The target is the ribosomal silencing factor RsfS from Oscillospiraceae.

Here is its sequence: MTSREMAQKVAELLDSKKAKEITAIEIRDLTTIGDYFVIASGGSNAQVKALSDAVEEGMTALGFEPRRIEGYQSAMWIVLDYYDVIVHIFLDQTREFYSLERLWADAPRVDLGLKTD

And here is our starting design, an 82-residue minibinder: GFRINTAEPLAAFARFLKEFVDLAERRGAPDILLEATVERAEKVVRRWEEREARGELDEESRAALEALRSPARRIREIVERR

Backbone model:
Amino acid sequence: MTSREMAQKVAELLDSKKAKEITAIEIRDLTTIGDYFVIASGGSNAQVKALSDAVEEGMTALGFEPRRIEGYQSAMWIVLDYYDVIVHIFLDQTREFYSLERLWADAPRVDLGLKTD
Amino acid sequence: GFRINTAEPLAAFARFLKEFVDLAERRGAPDILLEATVERAEKVVRRWEEREARGELDEESRAALEALRSPARRIREIVERR
């Protein structure tokens, strides 16, 4: 599975659990940390945890384990590090404060073929 | 366009990086993001310093590069202390 295909699978898992504002950006030319950020939001700490659990469960079923998970307990900003794909799941207001899209504004946006409801 | 190749996007990056570093010092940030951000910030600084050494910066670009230096150093310090 390529890193692009992995990013798409993560986005599909997030979409299946009704994550908001799912955005993928390509970072491979800007940093060596990974190839993609996949960014999404939830409206409550409980939803943020549920989104994280859904990504982890779906990725484990595909044979992938994260290198690390950060921020799970507070669930204001959970990061799942799948090596080439870094997943960011924000509580809505936390996303507004940090605004990763502005900090990484020069990263290409990626169309992962998601269907929105 | 997408690249930090003129004064305006350089100044915007410096401002956003400063805002991010201010928040990271007060509230923290995930290690992987700090590592990614410091590497990128240092690459931008090096690229623009090479242009400065070649005499290619106008006043706006020089001011933007100066504005970038401090937050770039600050985020490296955060990463090194973790």
């Amino acid at each position: 599975m390529t890193s692009r295909e992995m990013a798409q699978k993560v986005a599909e898992l997030l979409d299946s659990k009704k994550a908001k504002e799912i955005t993928a950006i390509e970072i491979r030319d800007l940093t060596t940390i990974g190839d993609y950020f996949v960014i999404a939001s939830g409206g409550s700490n409980a939803q943020v945890k549920a989104l994280s659990d859904a990504v982890e469960e779906g990725m484990t079923a595909l044979g992938f384990e994260p290198r690390r998970i950060e921020g799970y307990q507070s669930a204001m900003w959970i990061v799942l590090d799948y090596y080439d794909v870094i997943v960011h799941i924000f509580l809505d207001q936390t996303r507004e404060f940090y605004s990763l899209e502005r900090l990484w504004a020069d990263a290409p946006r990626v169309d992962l073929g998601l269907k929105t409801d | 366009g997408f690249r930090i190749n003129t004064a305006e996007p350089l100044a915007a990056f410096a401002r956003f990086l400063k805002e991010f570093v201010d928040l990271a010092e007060r509230r923290g940030a995930p290690d992987i993001l700090l590592e990614a951000t410091v590497e990128r910030a240092e690459k931008v600084v090096r690229r623009w310093e090479e242009r400065e050494a070649r005499g290619e910066l106008d006043e706006e670009s020089r001011a933007a590069l100066e504005a970038l230096r401090s937050p770039a150093r600050r985020i490296r310090e955060i990463v090194e202390r973790r």

Every structure and binding outcome you will see is computed, and none is measured.

## Mutant 1

If Pro30→Glu + Thr37→Leu is engineered into this binder, the target is predicted to find it a far looser partner. In the parent sequence, our best design so far, Pro30 sits in a loop against target Trp77 and Val79, while Thr37 in helix 2 only grazes target Leu103 and Trp104. The mutant cannot be placed on the target reliably. Putting a charge against that hydrophobic patch may be the trouble, but we cannot separate the swaps. We keep neither.

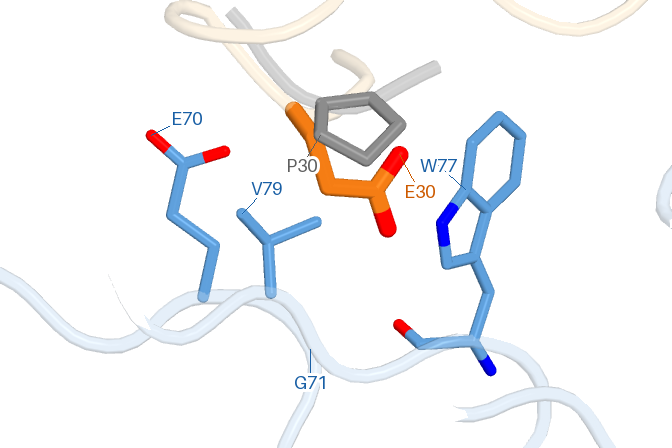
Pro30→Glu, with the old side chain gray, the new one orange, and target Glu70, Gly71, Trp77 and Val79 blue. Only one of the repeated predictions is pictured each time, with dashes for its possible hydrogen bonds; a bond that most other predictions lack is treated as absent in the text.

## Mutant 2

Arg40→Ile is likely detrimental to binding, relative to the parent sequence. From helix 2, the arginine lies against target Trp104, hydrogen-bonds to the Leu103 backbone and forms a salt bridge with Asp106. Isoleucine touches target Trp104 and Leu30, but its side chain can make neither polar link. New contacts from binder Arg3 and Ile4 to target Asp106 apparently do not compensate, so arginine stays.

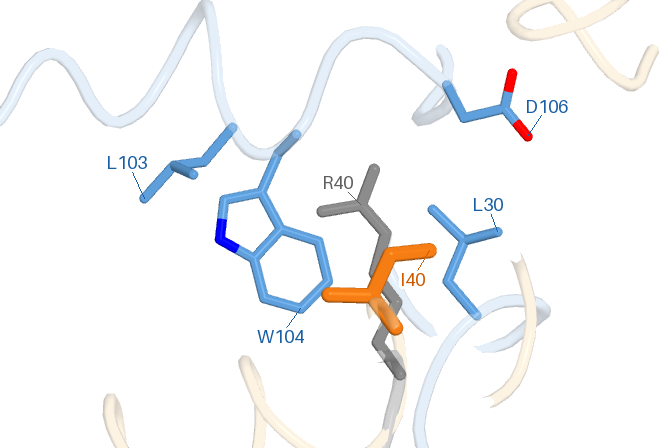
Arg40→Ile beside target Leu30, Leu103, Trp104 and Asp106.

## Mutant 3

Think of Leu33→Thr + Lys43→Arg as a predicted upgrade to binding. Both are in helix 2. The smaller, more polar threonine keeps target Trp77 and Leu100 as neighbours and trades Phe37 for His88. Where the lysine hardly reaches the target, arginine rests on target Leu30 and hydrogen-bonds to its backbone. Binder Phe20 and Ala29 also pick up target Trp77. Either swap could be responsible, and both enter the parent sequence.

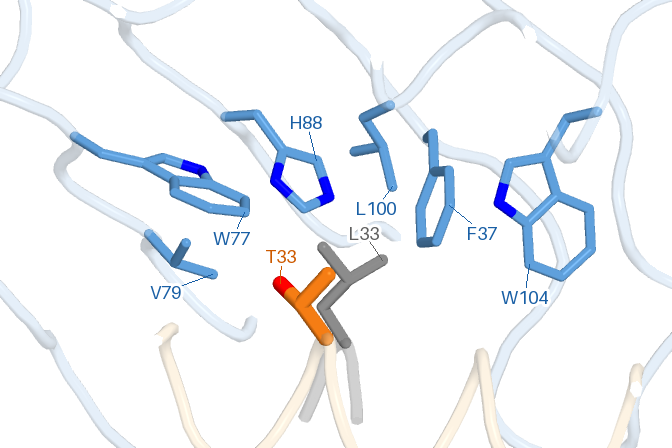
Leu33→Thr among target Phe37, Trp77, Val79, His88, Leu100 and Trp104.

## Mutant 4

Leu17→Tyr + Arg43→Val likely makes this a looser binder than the parent sequence. In helix 1, tyrosine meets target Leu103 just as leucine does. Valine, though, is short and has no side-chain donor, and the hold on target Leu30 disappears. The binder also docks differently, so that loss may be only part of the story. We leave both swaps behind.

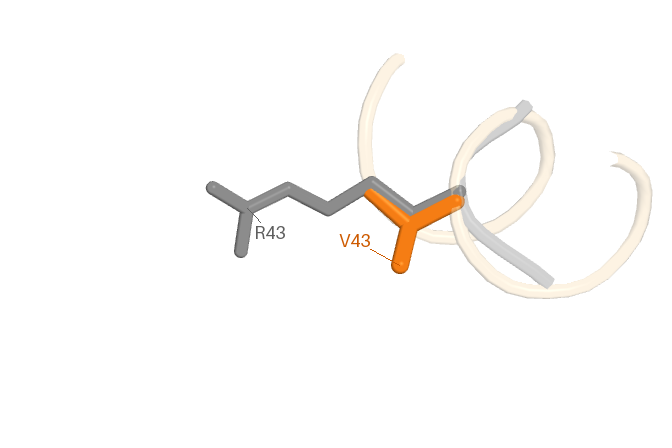
Arg43→Val, with the old binder laid onto the new pose and no target residue near enough to draw.

## Mutant 5

Given Asp31→Asn + Ala36→Glu, the mutant is expected to fall far short of the parent sequence in binding. Ala36, in helix 2, normally nestles against target Ile33 and Trp104, and binder Asp31 makes a backbone hydrogen bond to target Glu70. Now the binder sits differently: the asparagine has no lasting contact, and the glutamate pairs with target Arg102. Plausibly a long, charged side chain cannot fit alanine's hydrophobic niche, although the pair leaves that unproven. Neither is kept.

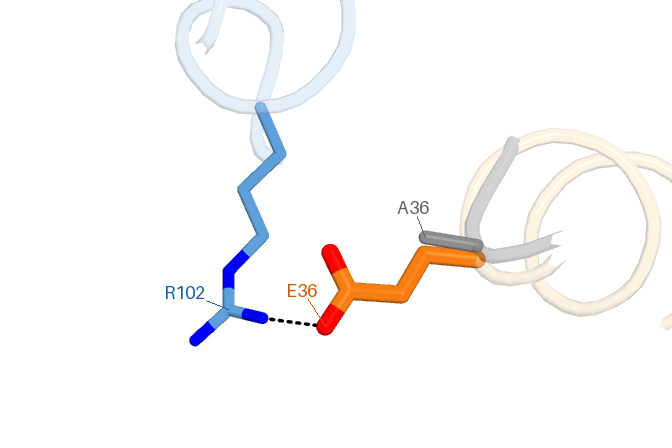
Ala36→Glu with target Arg102, the old binder laid onto the new pose.

## Mutant 6

Should Glu39→Thr be adopted, the target is predicted to be held about equally tightly. This helix 2 glutamate hydrogen-bonds to target Thr31 and Thr32, whereas threonine simply touches Thr31. Meanwhile, binder Ala36 and Arg43 gain hydrogen bonds to the same target loop, which may balance the loss. The parent sequence stands.

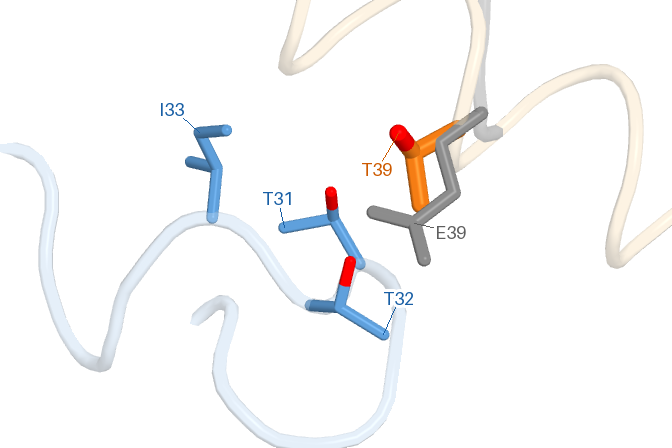
Glu39→Thr next to target Thr31, Thr32 and Ile33.

## Mutant 7

If we build in Arg27→Tyr + Glu39→Val, the target is expected to find the binder a tighter partner. At the end of helix 1, arginine only brushes target Phe97 and Tyr98, while tyrosine settles against Phe97, one aromatic side chain on another. Valine gives up glutamate's hydrogen bonds but contacts target Thr31, Thr32 and Ile33, and the backbone of binder Ala36 bonds to that Thr31. Better packing at either site could explain the gain. We carry both forward.

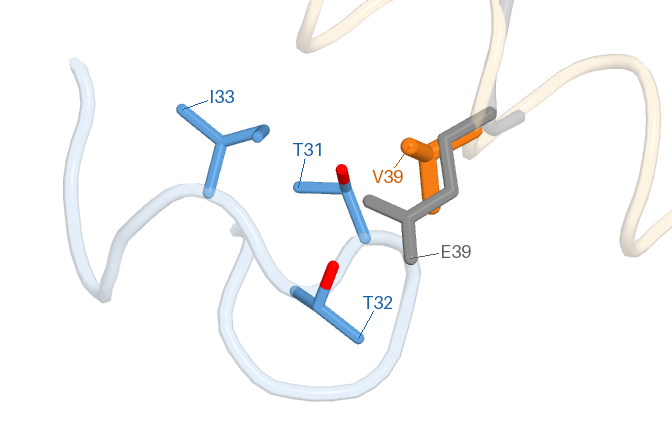
Glu39→Val next to target Thr31, Thr32 and Ile33.

## Mutant 8

Leu23→Glu + Pro30→Ile is likely very detrimental to binding. Position 23, in helix 1, still faces target Phe97 and Tyr98, but now presents a charge to those rings. Isoleucine keeps proline's neighbours, target Glu70, Trp77 and Val79, without its backbone constraint. Nearby, binder Ile32 loses target Arg68, Glu70 and Val79. The charge, a disturbed loop or both could be at fault, and we discard the pair.

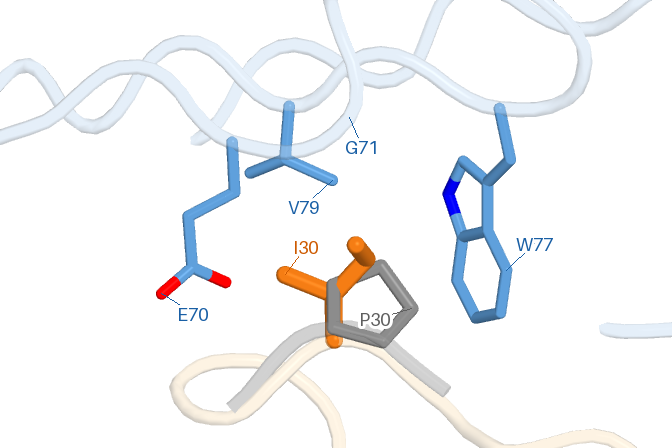
Pro30→Ile beside target Glu70, Gly71, Trp77 and Val79.

## Mutant 9

Think of Phe16→Asn as a neutral swap for predicted binding. The helix 1 phenylalanine leans on target Arg102, and asparagine reaches both Arg102 and Leu103, although binder Phe20 and Thr33 lose touch with target Leu100. The ring seems dispensable, but with nothing gained we keep it.

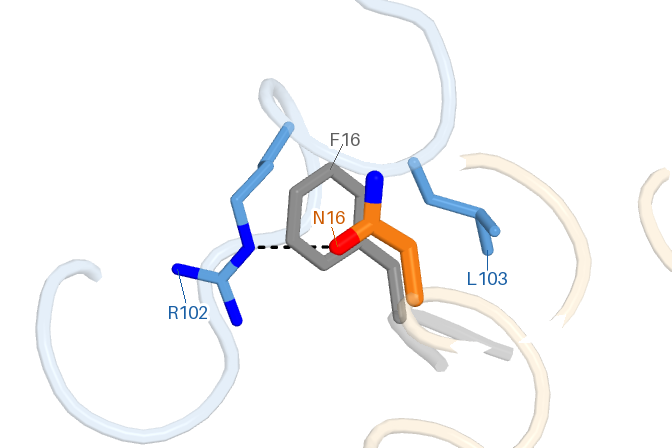
Phe16→Asn with target Arg102 and Leu103.

## Mutant 10

Ile32→Leu + Thr33→Leu likely makes the binder far looser than the parent sequence. Early in helix 2, Ile32 reaches target Ile33 and Ile86. Leucine, the same size but branched differently, misses both. Restoring leucine at binder position 33 recovers target Phe37, yet binder Phe20 comes away from target Trp77 and Leu100. This suggests that shape matters here beyond hydrophobicity alone, though we cannot divide the blame. Both swaps are dropped.

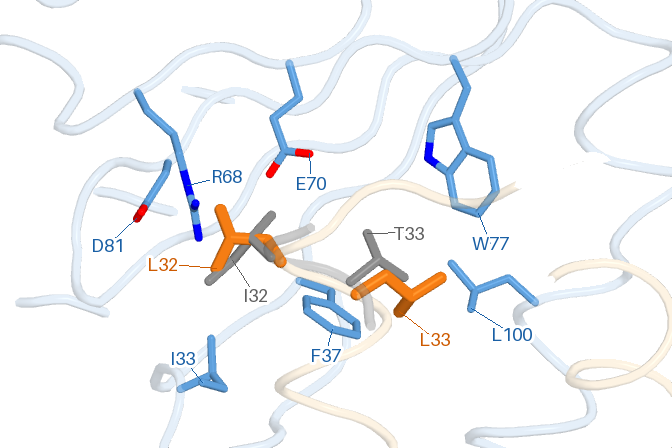
Ile32→Leu + Thr33→Leu among target Ile33, Phe37, Arg68, Glu70, Trp77, Asp81 and Leu100.

## Mutant 11

Given Arg40→His, the mutant is expected to surpass the parent sequence in binding. Histidine preserves the packing against target Leu30 and Trp104 and the hydrogen bond to the Leu103 backbone, while the salt bridge to Asp106 becomes a hydrogen bond. Binder Arg43 gains target Thr31, and binder Val39 loses target Ile33. Perhaps a compact ring satisfies the same partners with less flexibility to surrender. His40 joins the parent sequence.

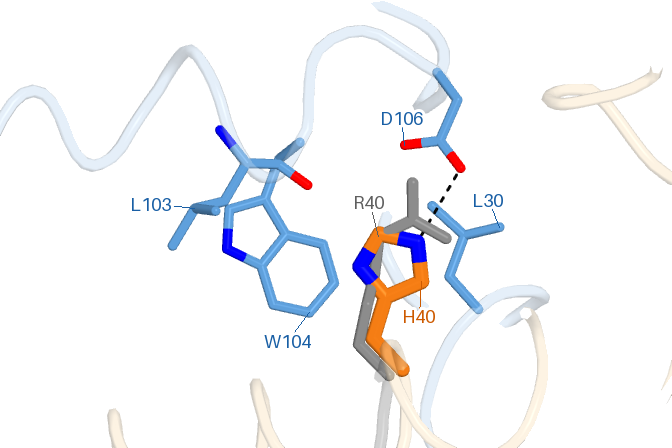
Arg40→His beside target Leu30, Leu103, Trp104 and Asp106.

## Mutant 12

Should we adopt Phe2→Ser + Ser70→Asp, the modelled hold on the target stays about as tight. Neither position, one in the binder's opening loop and one in helix 3, has a consistent target contact before or after. Binder Arg43 slips off target Leu30 at no evident cost. We take up neither swap.

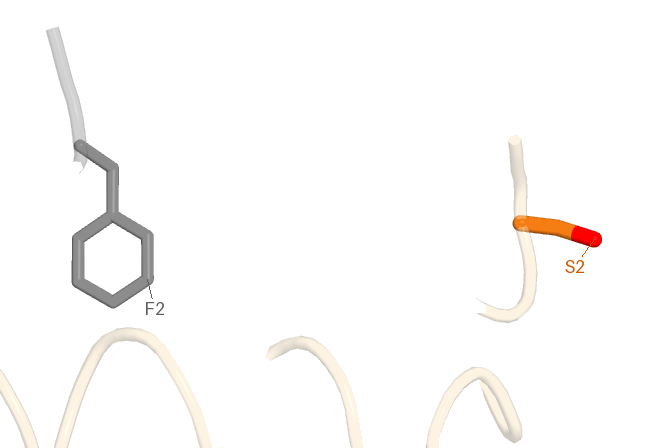
Phe2→Ser, with the old binder laid onto the new pose and no target residue near enough to draw.

## Mutant 13

If Asp31→Ser + Glu80→Asp is engineered in, the target is predicted to find an essentially unchanged partner. Asp31, at the start of helix 2, forms a salt bridge with target Arg68 but sits near the like charge of Glu70. Serine removes both attraction and repulsion, keeps the backbone bond to Glu70 and adds another hydrogen bond to it, so the effects may cancel. Binder position 80, in helix 3, stays out of the interface. The parent sequence remains.

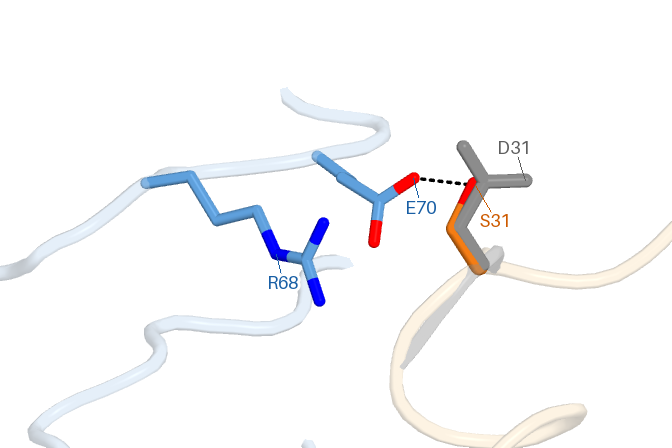
Asp31→Ser with target Arg68 and Glu70.

## Mutant 14

Val38→Ala is likely neutral for binding. Although it lies in helix 2, neither side chain engages the target steadily, which probably explains the tolerance. Elsewhere, binder Phe2 gains target Ala105 and Asp106, while binder Arg3 and Ile32 give up some contact. Valine stays.

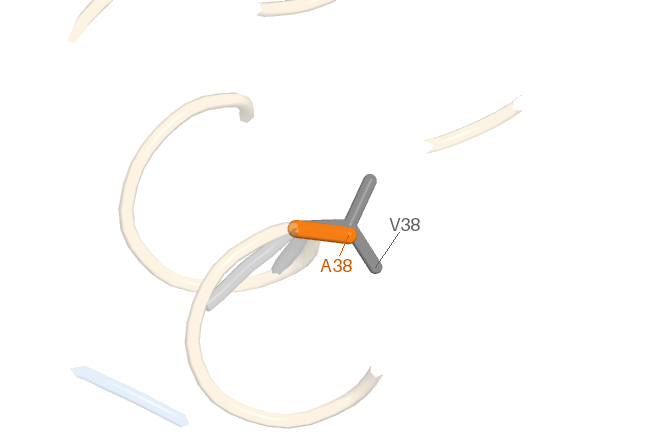
Val38→Ala, with no target residue near enough to draw.

## Mutant 15

Think of Phe2→Ser + Phe16→Asn as neutral for computed binding. Serine makes a new backbone-to-backbone hydrogen bond with target Ala105, and asparagine again adds target Leu103. Against that, binder His40 loses its bond to that leucine's backbone, and binder Arg3 and Thr33 lose some packing. It looks like an even trade, and we keep neither swap.

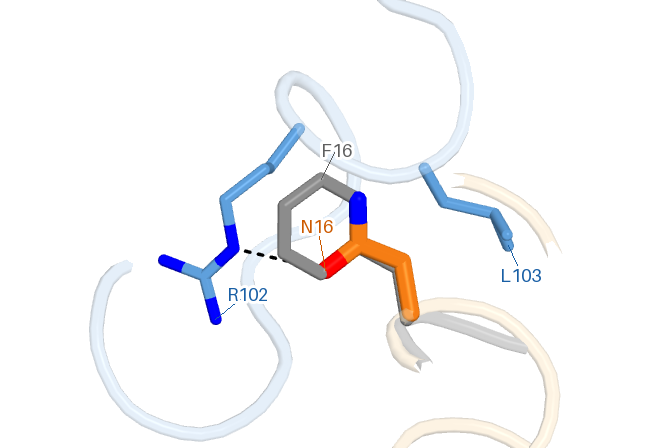
Phe16→Asn near target Arg102 and Leu103.

## Mutant 16

Phe20→Trp likely makes this a much looser binder. From helix 1, phenylalanine fits among target Trp77, Tyr98, Leu100 and Leu103. Tryptophan adds a hydrogen bond to the Tyr98 backbone but loses Trp77, and binder Phe13 parts from target Leu103. The larger ring probably fits this hydrophobic site poorly, at a cost the hydrogen bond cannot repay. We retain phenylalanine.

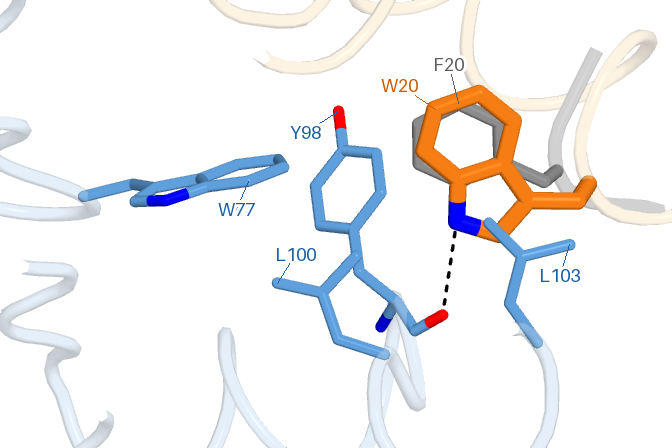
Phe20→Trp among target Trp77, Tyr98, Leu100 and Leu103.

## Mutant 17

Given Phe16→Asn alone, now in the His40 background, the mutant is expected to roughly equal the parent sequence in binding. Asparagine keeps target Arg102 and adds Leu103, while binder Thr33 loses target Leu100 and binder His40 loses its bond to the target backbone. These changes appear to offset each other, and the parent sequence stands.

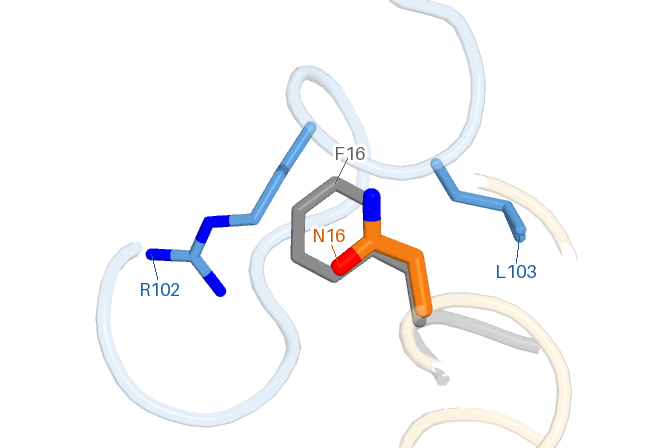
Phe16→Asn alongside target Arg102 and Leu103.

## Mutant 18

Should Asp31→Arg + Val39→Glu be adopted, we expect the target to be held about equally tightly. Arginine loses the salt bridge to target Arg68, but relieves the repulsion with Glu70 and keeps the backbone bond to it. Glutamate restores hydrogen bonds to target Thr31 and Thr32, while binder Ala36 and Arg43 let go of that Thr31. Both positions seem accommodating, though opposing effects could be hiding in the pair. Neither swap goes forward.

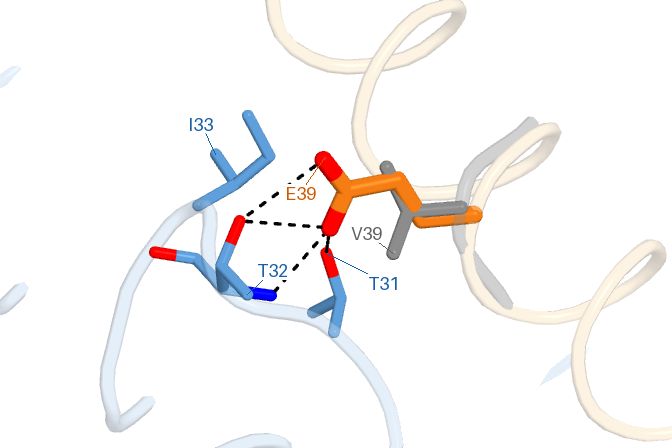
Val39→Glu next to target Thr31, Thr32 and Ile33.

## Mutant 19

If we introduce Phe16→Asn + His40→Gln, the target is predicted to find the binder a looser partner. Asparagine still touches target Arg102. Glutamine keeps target Trp104 and the Leu103 backbone bond, but loses Leu30 and Asp106. Since Phe16→Asn alone is neutral in this parent sequence, glutamine is the likelier cause. We set both aside.

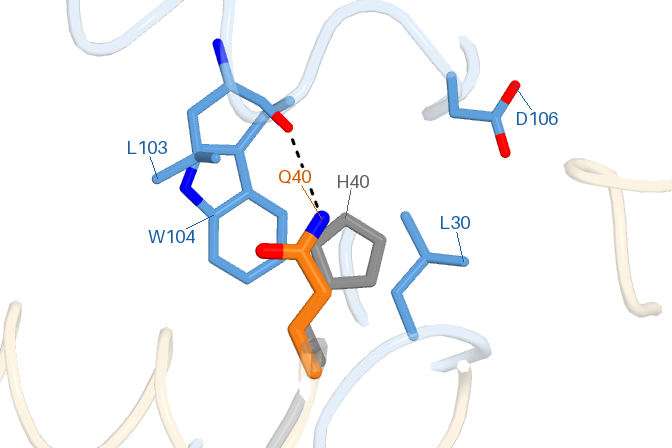
His40→Gln beside target Leu30, Leu103, Trp104 and Asp106.

## What the target wants

Our best design is mutant 11, carrying Arg27→Tyr + Leu33→Thr + Glu39→Val + Arg40→His + Lys43→Arg. It is predicted to bind far better than the starting design, and its interface is modelled with confidence.

Here is its sequence: GFRINTAEPLAAFARFLKEFVDLAERYGAPDITLEATVVHAERVVRRWEEREARGELDEESRAALEALRSPARRIREIVERR

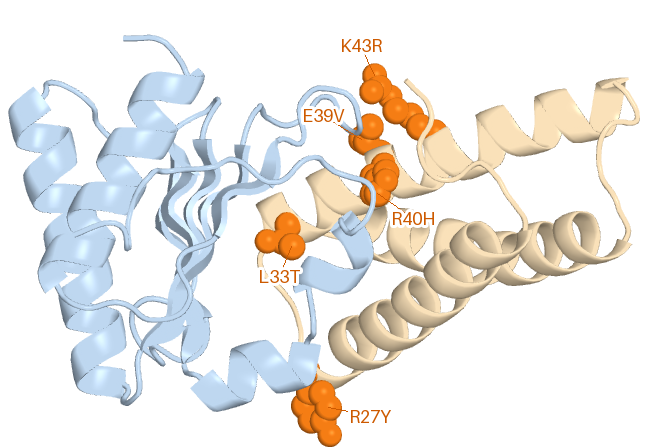
The whole final complex, with the target pale blue, the binder pale orange and the side chains that differ from the start as orange spheres.

Along binder helix 1, the predictions favor a hydrophobic face. Phenylalanine at 20 fits among target Trp77, Tyr98, Leu100 and Leu103, flanked by the binder's leucines at 17 and 23. Tyrosine at 27 extends that face to target Phe97, although its benefit appears only as part of a pair.

Through the loop and into helix 2, they favor a close fit: proline at 30 against target Trp77 and Val79, isoleucine at 32 reaching target Ile33 and Ile86, a modest threonine at 33 and a small alanine at 36. That evidence also comes from paired swaps, so each individual preference is tentative.

At binder position 40, they favor a side chain that both packs and keeps a polar link to target Asp106. Histidine does best and arginine also serves, while isoleucine and glutamine lack that link and lose ground. Arginine at 43 seems useful for reaching target Leu30 and Thr31. There is more freedom at binder positions 16, 31 and 39, and at 2, 38, 70 and 80, which make little or no contact.

Finally, the predictions steer us away from a larger ring at 20 and, less certainly, from leucines at 32 and 33 together, a short side chain at 43, and glutamate at 23, 30 or 36, where the binder meets hydrophobic parts of the target.